Researcher: The target is 4a-hydroxytetrahydrobiopterin dehydratase from Saccharomycetales: MYNKITKQAAQRLSQADIKTHLTKLPGWTLKDGSITKDFELKDFEKTWSFLNRVAMRSHLWGHHPTILTTYNKVCITLTTHDIGGVSDIDVKLAKRINGYEHD

The starting design is an 84-residue minibinder: SNNLSRFPYKVELHRNEEAGAALYLGIEMFRDKNGEKRYIIKLVDFSLKTGKILSEIELEVLDSLEEAKKRAKKYEKLARKVLQ

Backbone model:
Amino acid sequence: MYNKITKQAAQRLSQADIKTHLTKLPGWTLKDGSITKDFELKDFEKTWSFLNRVAMRSHLWGHHPTILTTYNKVCITLTTHDIGGVSDIDVKLAKRINGYEHD
Amino acid sequence: SNNLSRFPYKVELHRNEEAGAALYLGIEMFRDKNGEKRYIIKLVDFSLKTGKILSEIELEVLDSLEEAKKRAKKYEKLARKVLQ
């Protein structure tokens, strides 16, 4: 499926809009122009499956989070560098990533 | 360097021609603080347009290339199931 996000300009979100979205995004917090969440997966293979899904979605959407991993712990940070803040694309990807957490 | 030469051992998982990117599973060698060779398995997204790496995700560090290659085959299987 063609990833249309790379052809659309990211829309910068106001702080109020970010806060509204965060009420619907369990575990994501706003920090210094980014949203971030820490994940702890059940075991090594669940962590692998999670990371592969994040990588593939990021690849298809052309939007890449910052990802730090230590064993079964993963920290994911999302921002849109071109606009210097959180965009609708960051929120959309954060929602998708939450969906991978319990698969 | 910011290119695929860092990963002499790599497998292409997916290619998105329209977006101009390809996703790889690769093994990179580095030396730890004691000077010992270590091998890290990564998911790497690569720009076909610029020839530069767009993203890298560290999966596992291993002590030998042969262990890394064996583990990378397991990672490849899991990655291809997700891509379906």

Where do they meet?

Modeller: Everything said here about structure and binding comes from computational predictions, not measurements. The binder's four strands and helix cover a helical stretch of the target, including F44, W48, L51, A55, M56 and H59, and reach the target's loop residue H64 and strand residues I67 and T69. Each trial mutates the parent sequence, meaning the best binder so far.

Researcher: Does L23T improve affinity?

Modeller: No, predicted affinity drops. The leucine on strand 2 rests against target M56 and H59, and with threonine no reliable pose emerges. A shorter, more polar side chain probably covers that patch poorly.

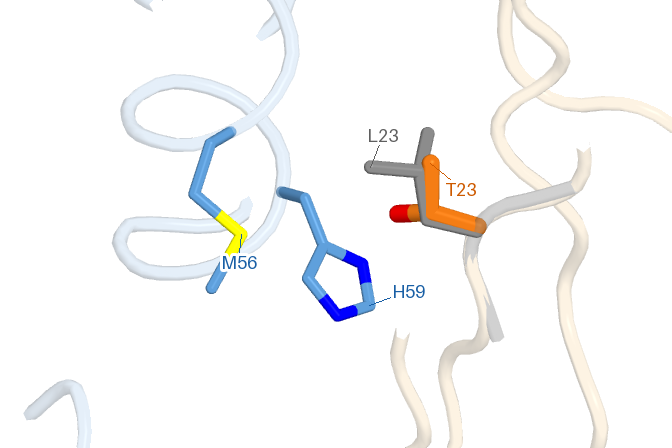
L23T overlaid on the earlier pose, with the old side chain gray, the new one orange, and target M56 and H59 blue. These views use one predicted model apiece and draw its polar contacts as dashes; the discussion ignores those that don't recur across predictions.

Researcher: Do A21T and R71E weaken the interaction?

Modeller: Yes, they are predicted to weaken it, leaving no convincing pose. Beforehand, binder A21 on strand 2 only grazes target H59, and binder R71 on the helix grazes target F44. Such marginal contacts don't explain the loss.

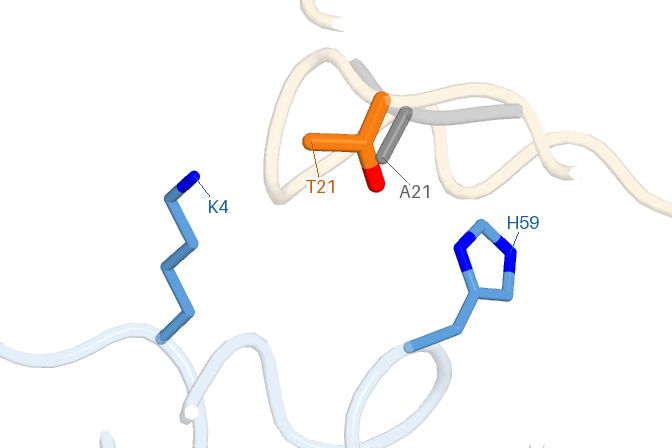
A21T beside target K4 and H59.

Researcher: Do D45H and R71F push affinity up or down?

Modeller: Down, in the prediction, and the binder's placement becomes uncertain. Its D45, on strand 3, hydrogen-bonds to target H59 and H64. Histidine may be unable to replace that carboxylate, though the helix mutation could also contribute.

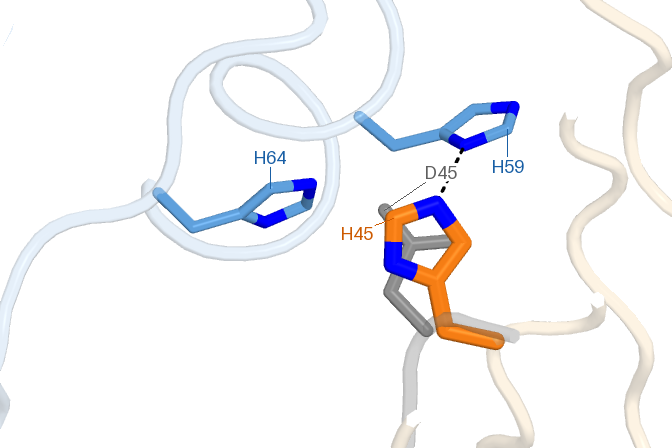
D45H with target H59 and H64.

Researcher: Does L59I improve affinity?

Modeller: Yes, predicted affinity improves greatly, and this becomes the parent sequence. On strand 4, leucine contacts target W48 and L51. Isoleucine keeps W48, which binder L43 now reaches too. Its branching may suit the strand and settle the packing around the tryptophan.

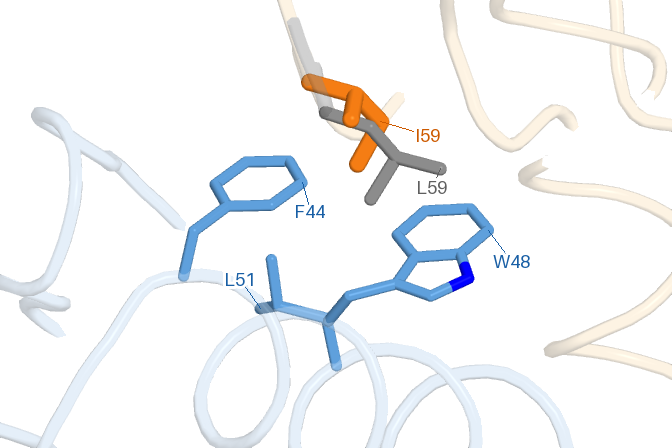
L59I among target F44, W48 and L51.

Researcher: Does L23Y weaken the interaction?

Modeller: Yes, the modelled interaction weakens sharply. Tyrosine retains leucine's contacts with target A55, M56 and H59 and adds a hydrogen bond to N52, but binder E58 loses its backbone bond to target T69. The larger ring may disturb how the sheet sits.

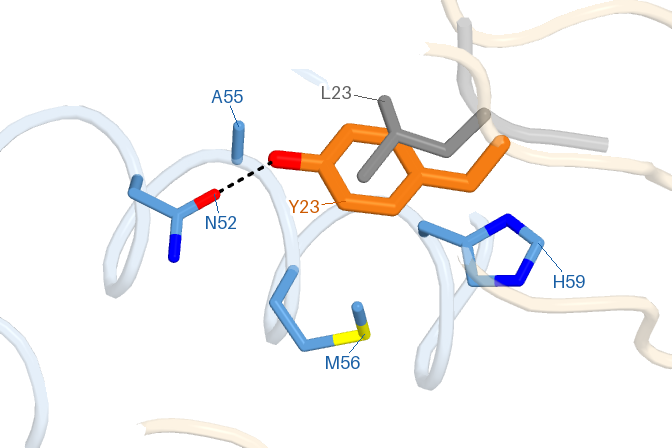
L23Y against target N52, A55, M56 and H59.

Researcher: Do E60L and L78Q move affinity up or down?

Modeller: Up, as predicted, and both are kept. On strand 4, leucine packs against target F44, which glutamate only brushed. On the helix, glutamine stays against target W48 and adds a hydrogen bond to it. Either the hydrophobic cover or the new bond could help.

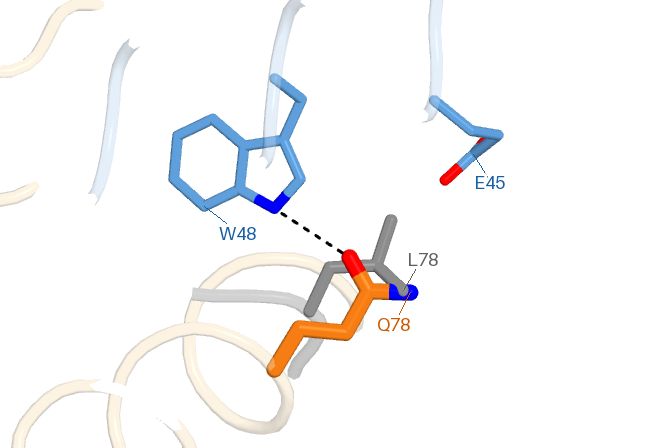
L78Q near target E45 and W48.

Researcher: Do D45N and A79Q improve affinity?

Modeller: No, computed affinity falls steeply, with no dependable pose. Asparagine removes the charge facing target H59 and H64, while glutamine enlarges a helix alanine lying against target W48. Weaker hydrogen bonding and crowding are both plausible.

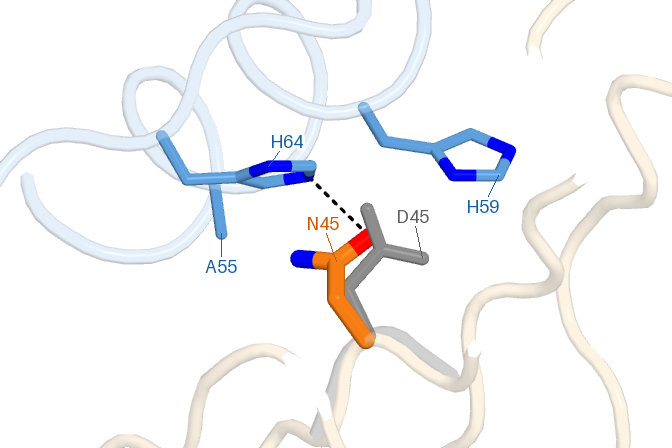
D45N with target A55, H59 and H64.

Researcher: Does V82A weaken the interaction?

Modeller: No, the predicted interaction is essentially unaffected. The helix valine contacts target R53, whereas alanine just skims target N52, so that packing seems dispensable. The parent sequence keeps valine.

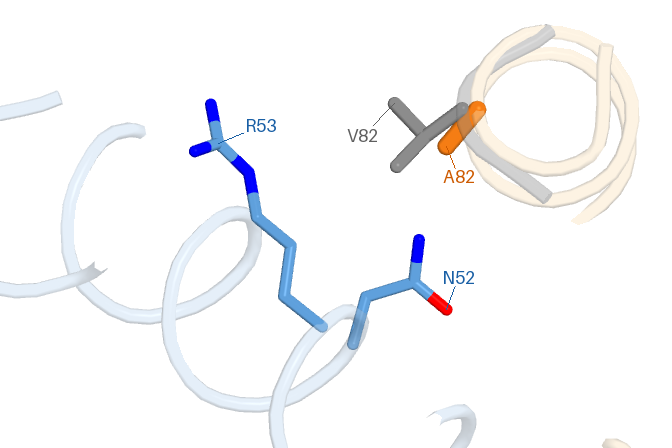
V82A beside target N52 and R53.

Researcher: Do L23I and L43F send affinity up or down?

Modeller: Down, the model suggests. Isoleucine keeps leucine's partners, and phenylalanine on strand 3 adds target N52 and M56 to W48 and A55. Binder V82 gains contacts too, but binder H14, L25 and I59 lose target M56, W48 and F44, respectively. The ring may displace its neighbours, though its effect isn't isolated.

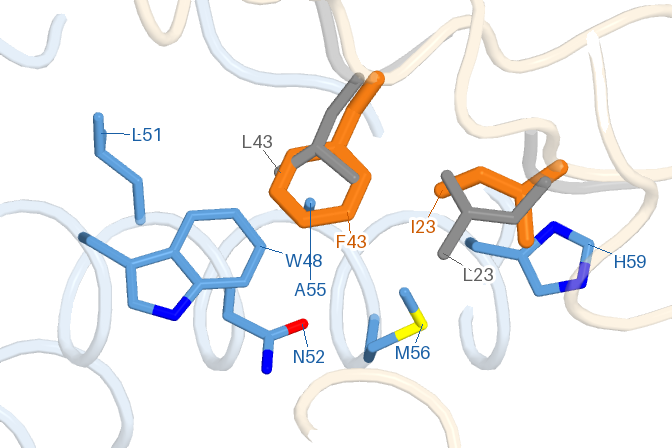
L43F and L23I facing target W48, L51, N52, A55, M56 and H59.

Researcher: Does S55M improve affinity?

Modeller: Yes, expected affinity rises, and the mutation is carried forward. Serine on strand 4 touches only target H64; methionine also reaches target A55 and S58, plausibly filling spare space. Binder N16 gains hydrogen bonds to the target backbone at H59 and L60.

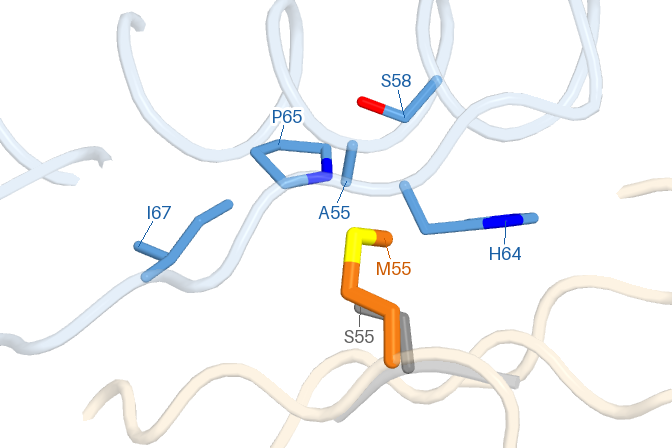
S55M among target A55, S58, H64, P65 and I67.

Researcher: Does L54K weaken the interaction?

Modeller: Yes, it weakens the computed interaction. Both side chains lie against target H64 from strand 4, so the contacts don't explain it. Leucine may simply offer the ring a better nonpolar surface.

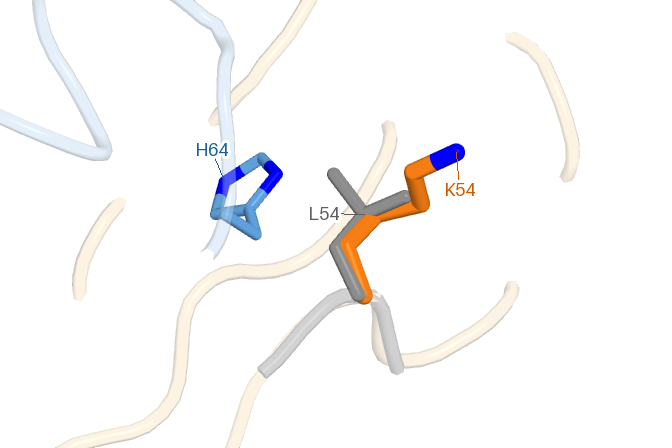
L54K next to target H64.

Researcher: Do A21T and E58R push affinity up or down?

Modeller: Predicted affinity goes up, and both join the parent sequence. Threonine, like alanine, only grazes target H59 here. Arginine on strand 4 keeps the backbone bond to target T69 and adds a hydrogen bond to that residue's backbone. This may secure the strand, but neither mutation is tested alone.

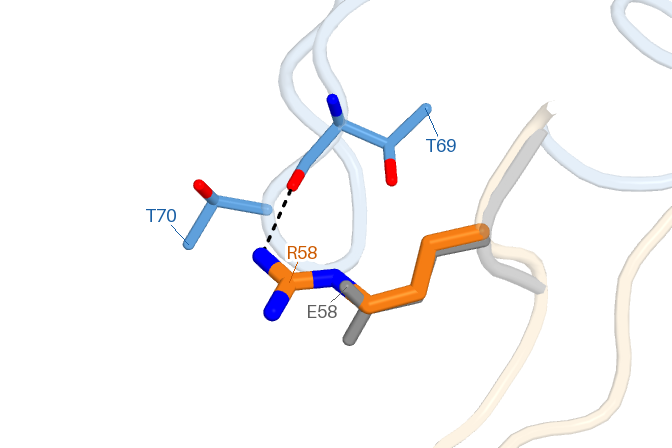
E58R alongside target T69 and T70.

Researcher: Does R6K improve affinity?

Modeller: No, modelled affinity is steady, and arginine stays. Neither side chain makes lasting contact with the target from this loop.

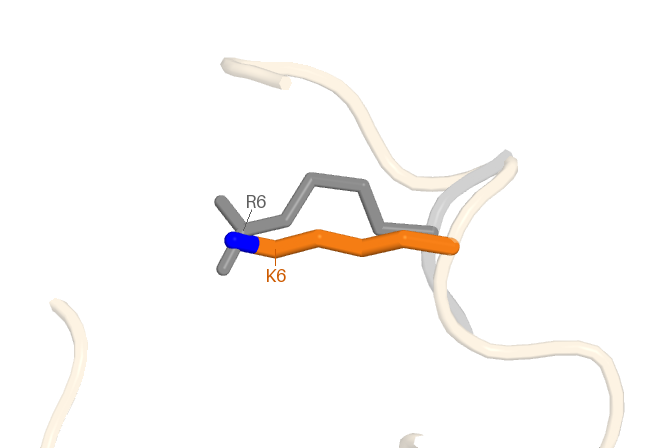
R6K, with no target residue near enough to draw.

Researcher: Do L23F and L43V weaken the interaction?

Modeller: Yes, severely, in the prediction. Phenylalanine contacts target A55, M56 and H59, but valine loses leucine's packing against target W48 and A55. The binder shifts, its I57 leaves target A55 and I67, and its backbone bond to target T69 disappears. Added bulk beside lost bulk probably makes the sheet's face uneven.

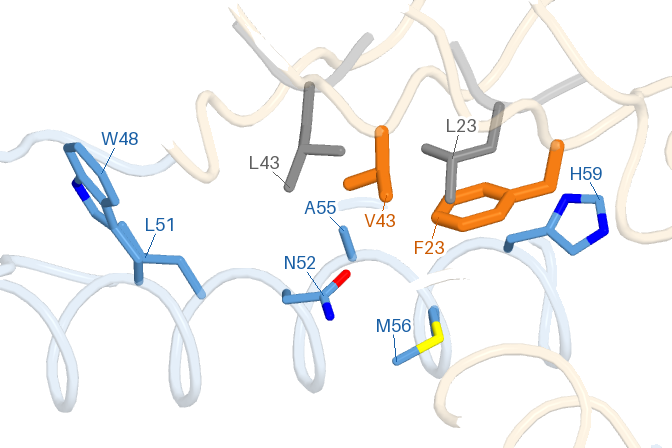
L23F and L43V opposite target W48, L51, N52, A55, M56 and H59.

Researcher: Do S64T and Y75G take affinity up or down?

Modeller: Up, by the computation, and both are retained. Binder loop position 64 has no stable target contact either way. Glycine gives up the helix tyrosine's packing against target F44 and W48. Binder L25 and I41 now reach W48, while binder L43 loses contact with it and Q78 loses its hydrogen bond. Removing the ring may let the sheet settle differently, though the loop mutation could matter.

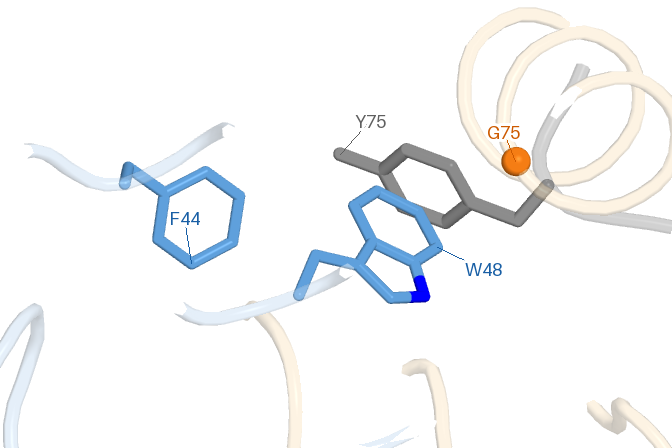
Y75G near target F44 and W48.

Researcher: Do E18D and A22K improve affinity?

Modeller: No, predicted affinity holds level, so neither is adopted. Binder loop position 18 has no persistent partner before or after, and position 22 on strand 2 only skims target H59.

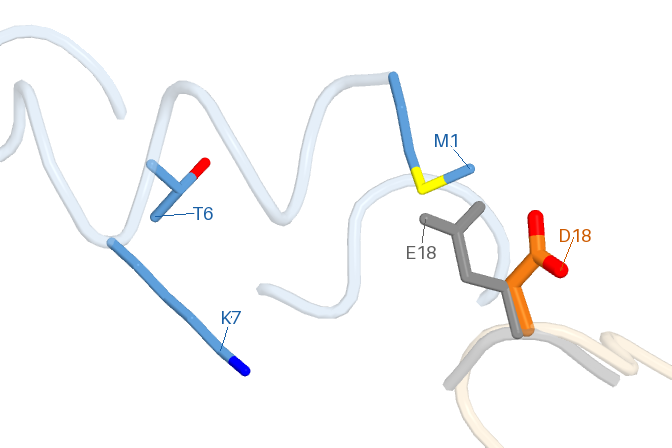
E18D with target M1, T6 and K7.

Researcher: Do K52N and V82I weaken the interaction?

Modeller: No, the modelled interaction hardly changes, and the parent sequence stands. Binder loop position 52 stays unengaged. Isoleucine adds target N52 to valine's R53 contact, and binder Q78 bonds to target N52, but binder T21 loses a hydrogen bond it has to target H59 in the parent sequence. These changes may cancel.

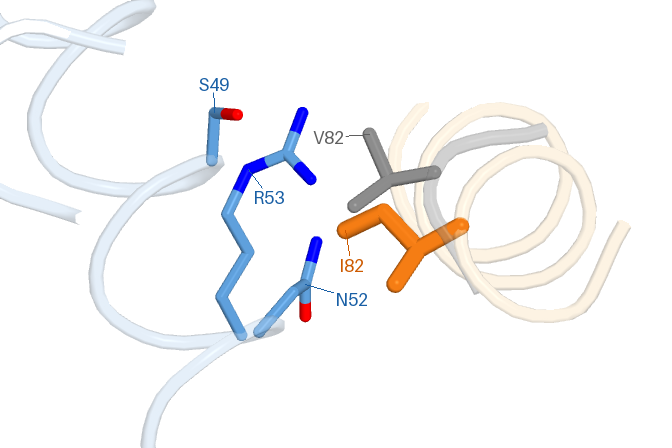
V82I beside target S49, N52 and R53.

Researcher: Does L43I push affinity up or down?

Modeller: Neither direction, the prediction suggests, so leucine remains. Both isomers contact target L51, N52 and A55, consistent with this spot suiting an aliphatic side chain of that size.

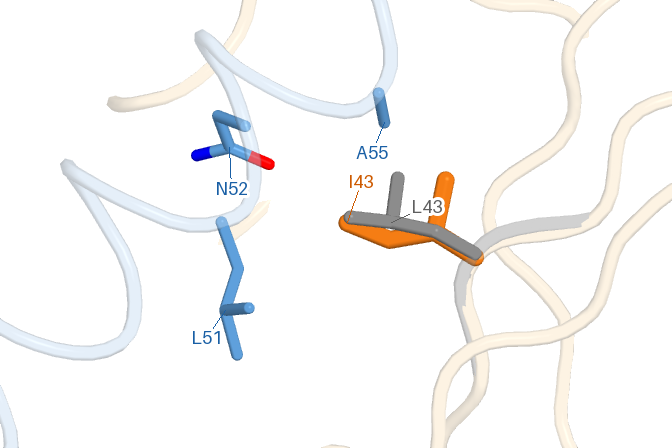
L43I against target L51, N52 and A55.

Researcher: Does A79L improve affinity?

Modeller: No, expected affinity drops. Leucine presses on target N52, which alanine scarcely reaches, but binder L43 loses target L51 and binder V82 loses target R53. The extra bulk may prop the helix away.

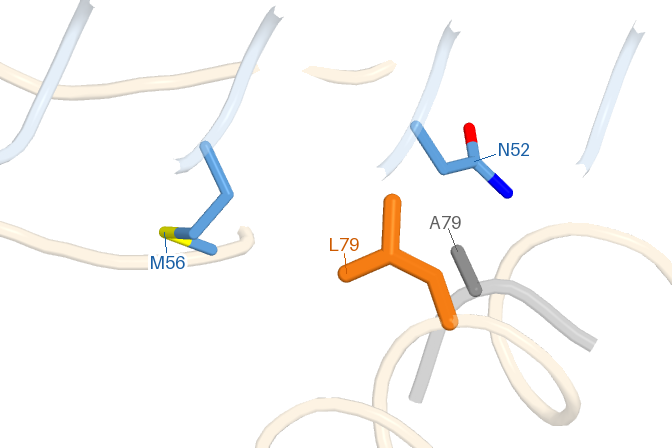
A79L near target N52 and M56.

Researcher: Which design is best overall?

Modeller: The one carrying A21T, S55M, E58R, L59I, E60L, S64T, Y75G and L78Q. It has a confidently modelled interface and is predicted to bind far better than the start: SNNLSRFPYKVELHRNEEAGTALYLGIEMFRDKNGEKRYIIKLVDFSLKTGKILMEIRILVLDTLEEAKKRAKKGEKQARKVLQ

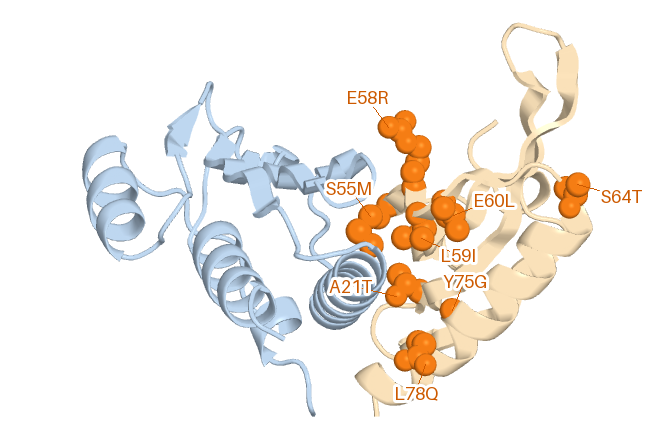
The final complex, with the target pale blue, the binder pale orange and side chains that differ from the start as orange spheres.

Researcher: What does this target want from a binder?

Modeller: The predictions favor a sheet with a largely aliphatic face. Binder L23 and L43 cover the target helix around A55, while binder L25, I41 and I59 meet target W48. Binder I57 bridges target L51 and I67, and binder L60 covers target F44. Near target H64, they favor nonpolar leucine at binder position 54 and a long methionine at 55.

They also favor keeping the polar anchors: binder H14, T21 and D45 bonding to target H59, the same aspartate bonding to target H64, and the backbone at binder position 58 pairing with target T69.

They disfavor threonine or tyrosine at binder position 23, lysine at 54 and bulk at 79. Replacing D45 or resizing L43 also looks risky, and a small residue at 75 looks suitable, though those lessons come from paired mutations. Above all, the predictions favor additions that preserve the central packing and hydrogen bonds.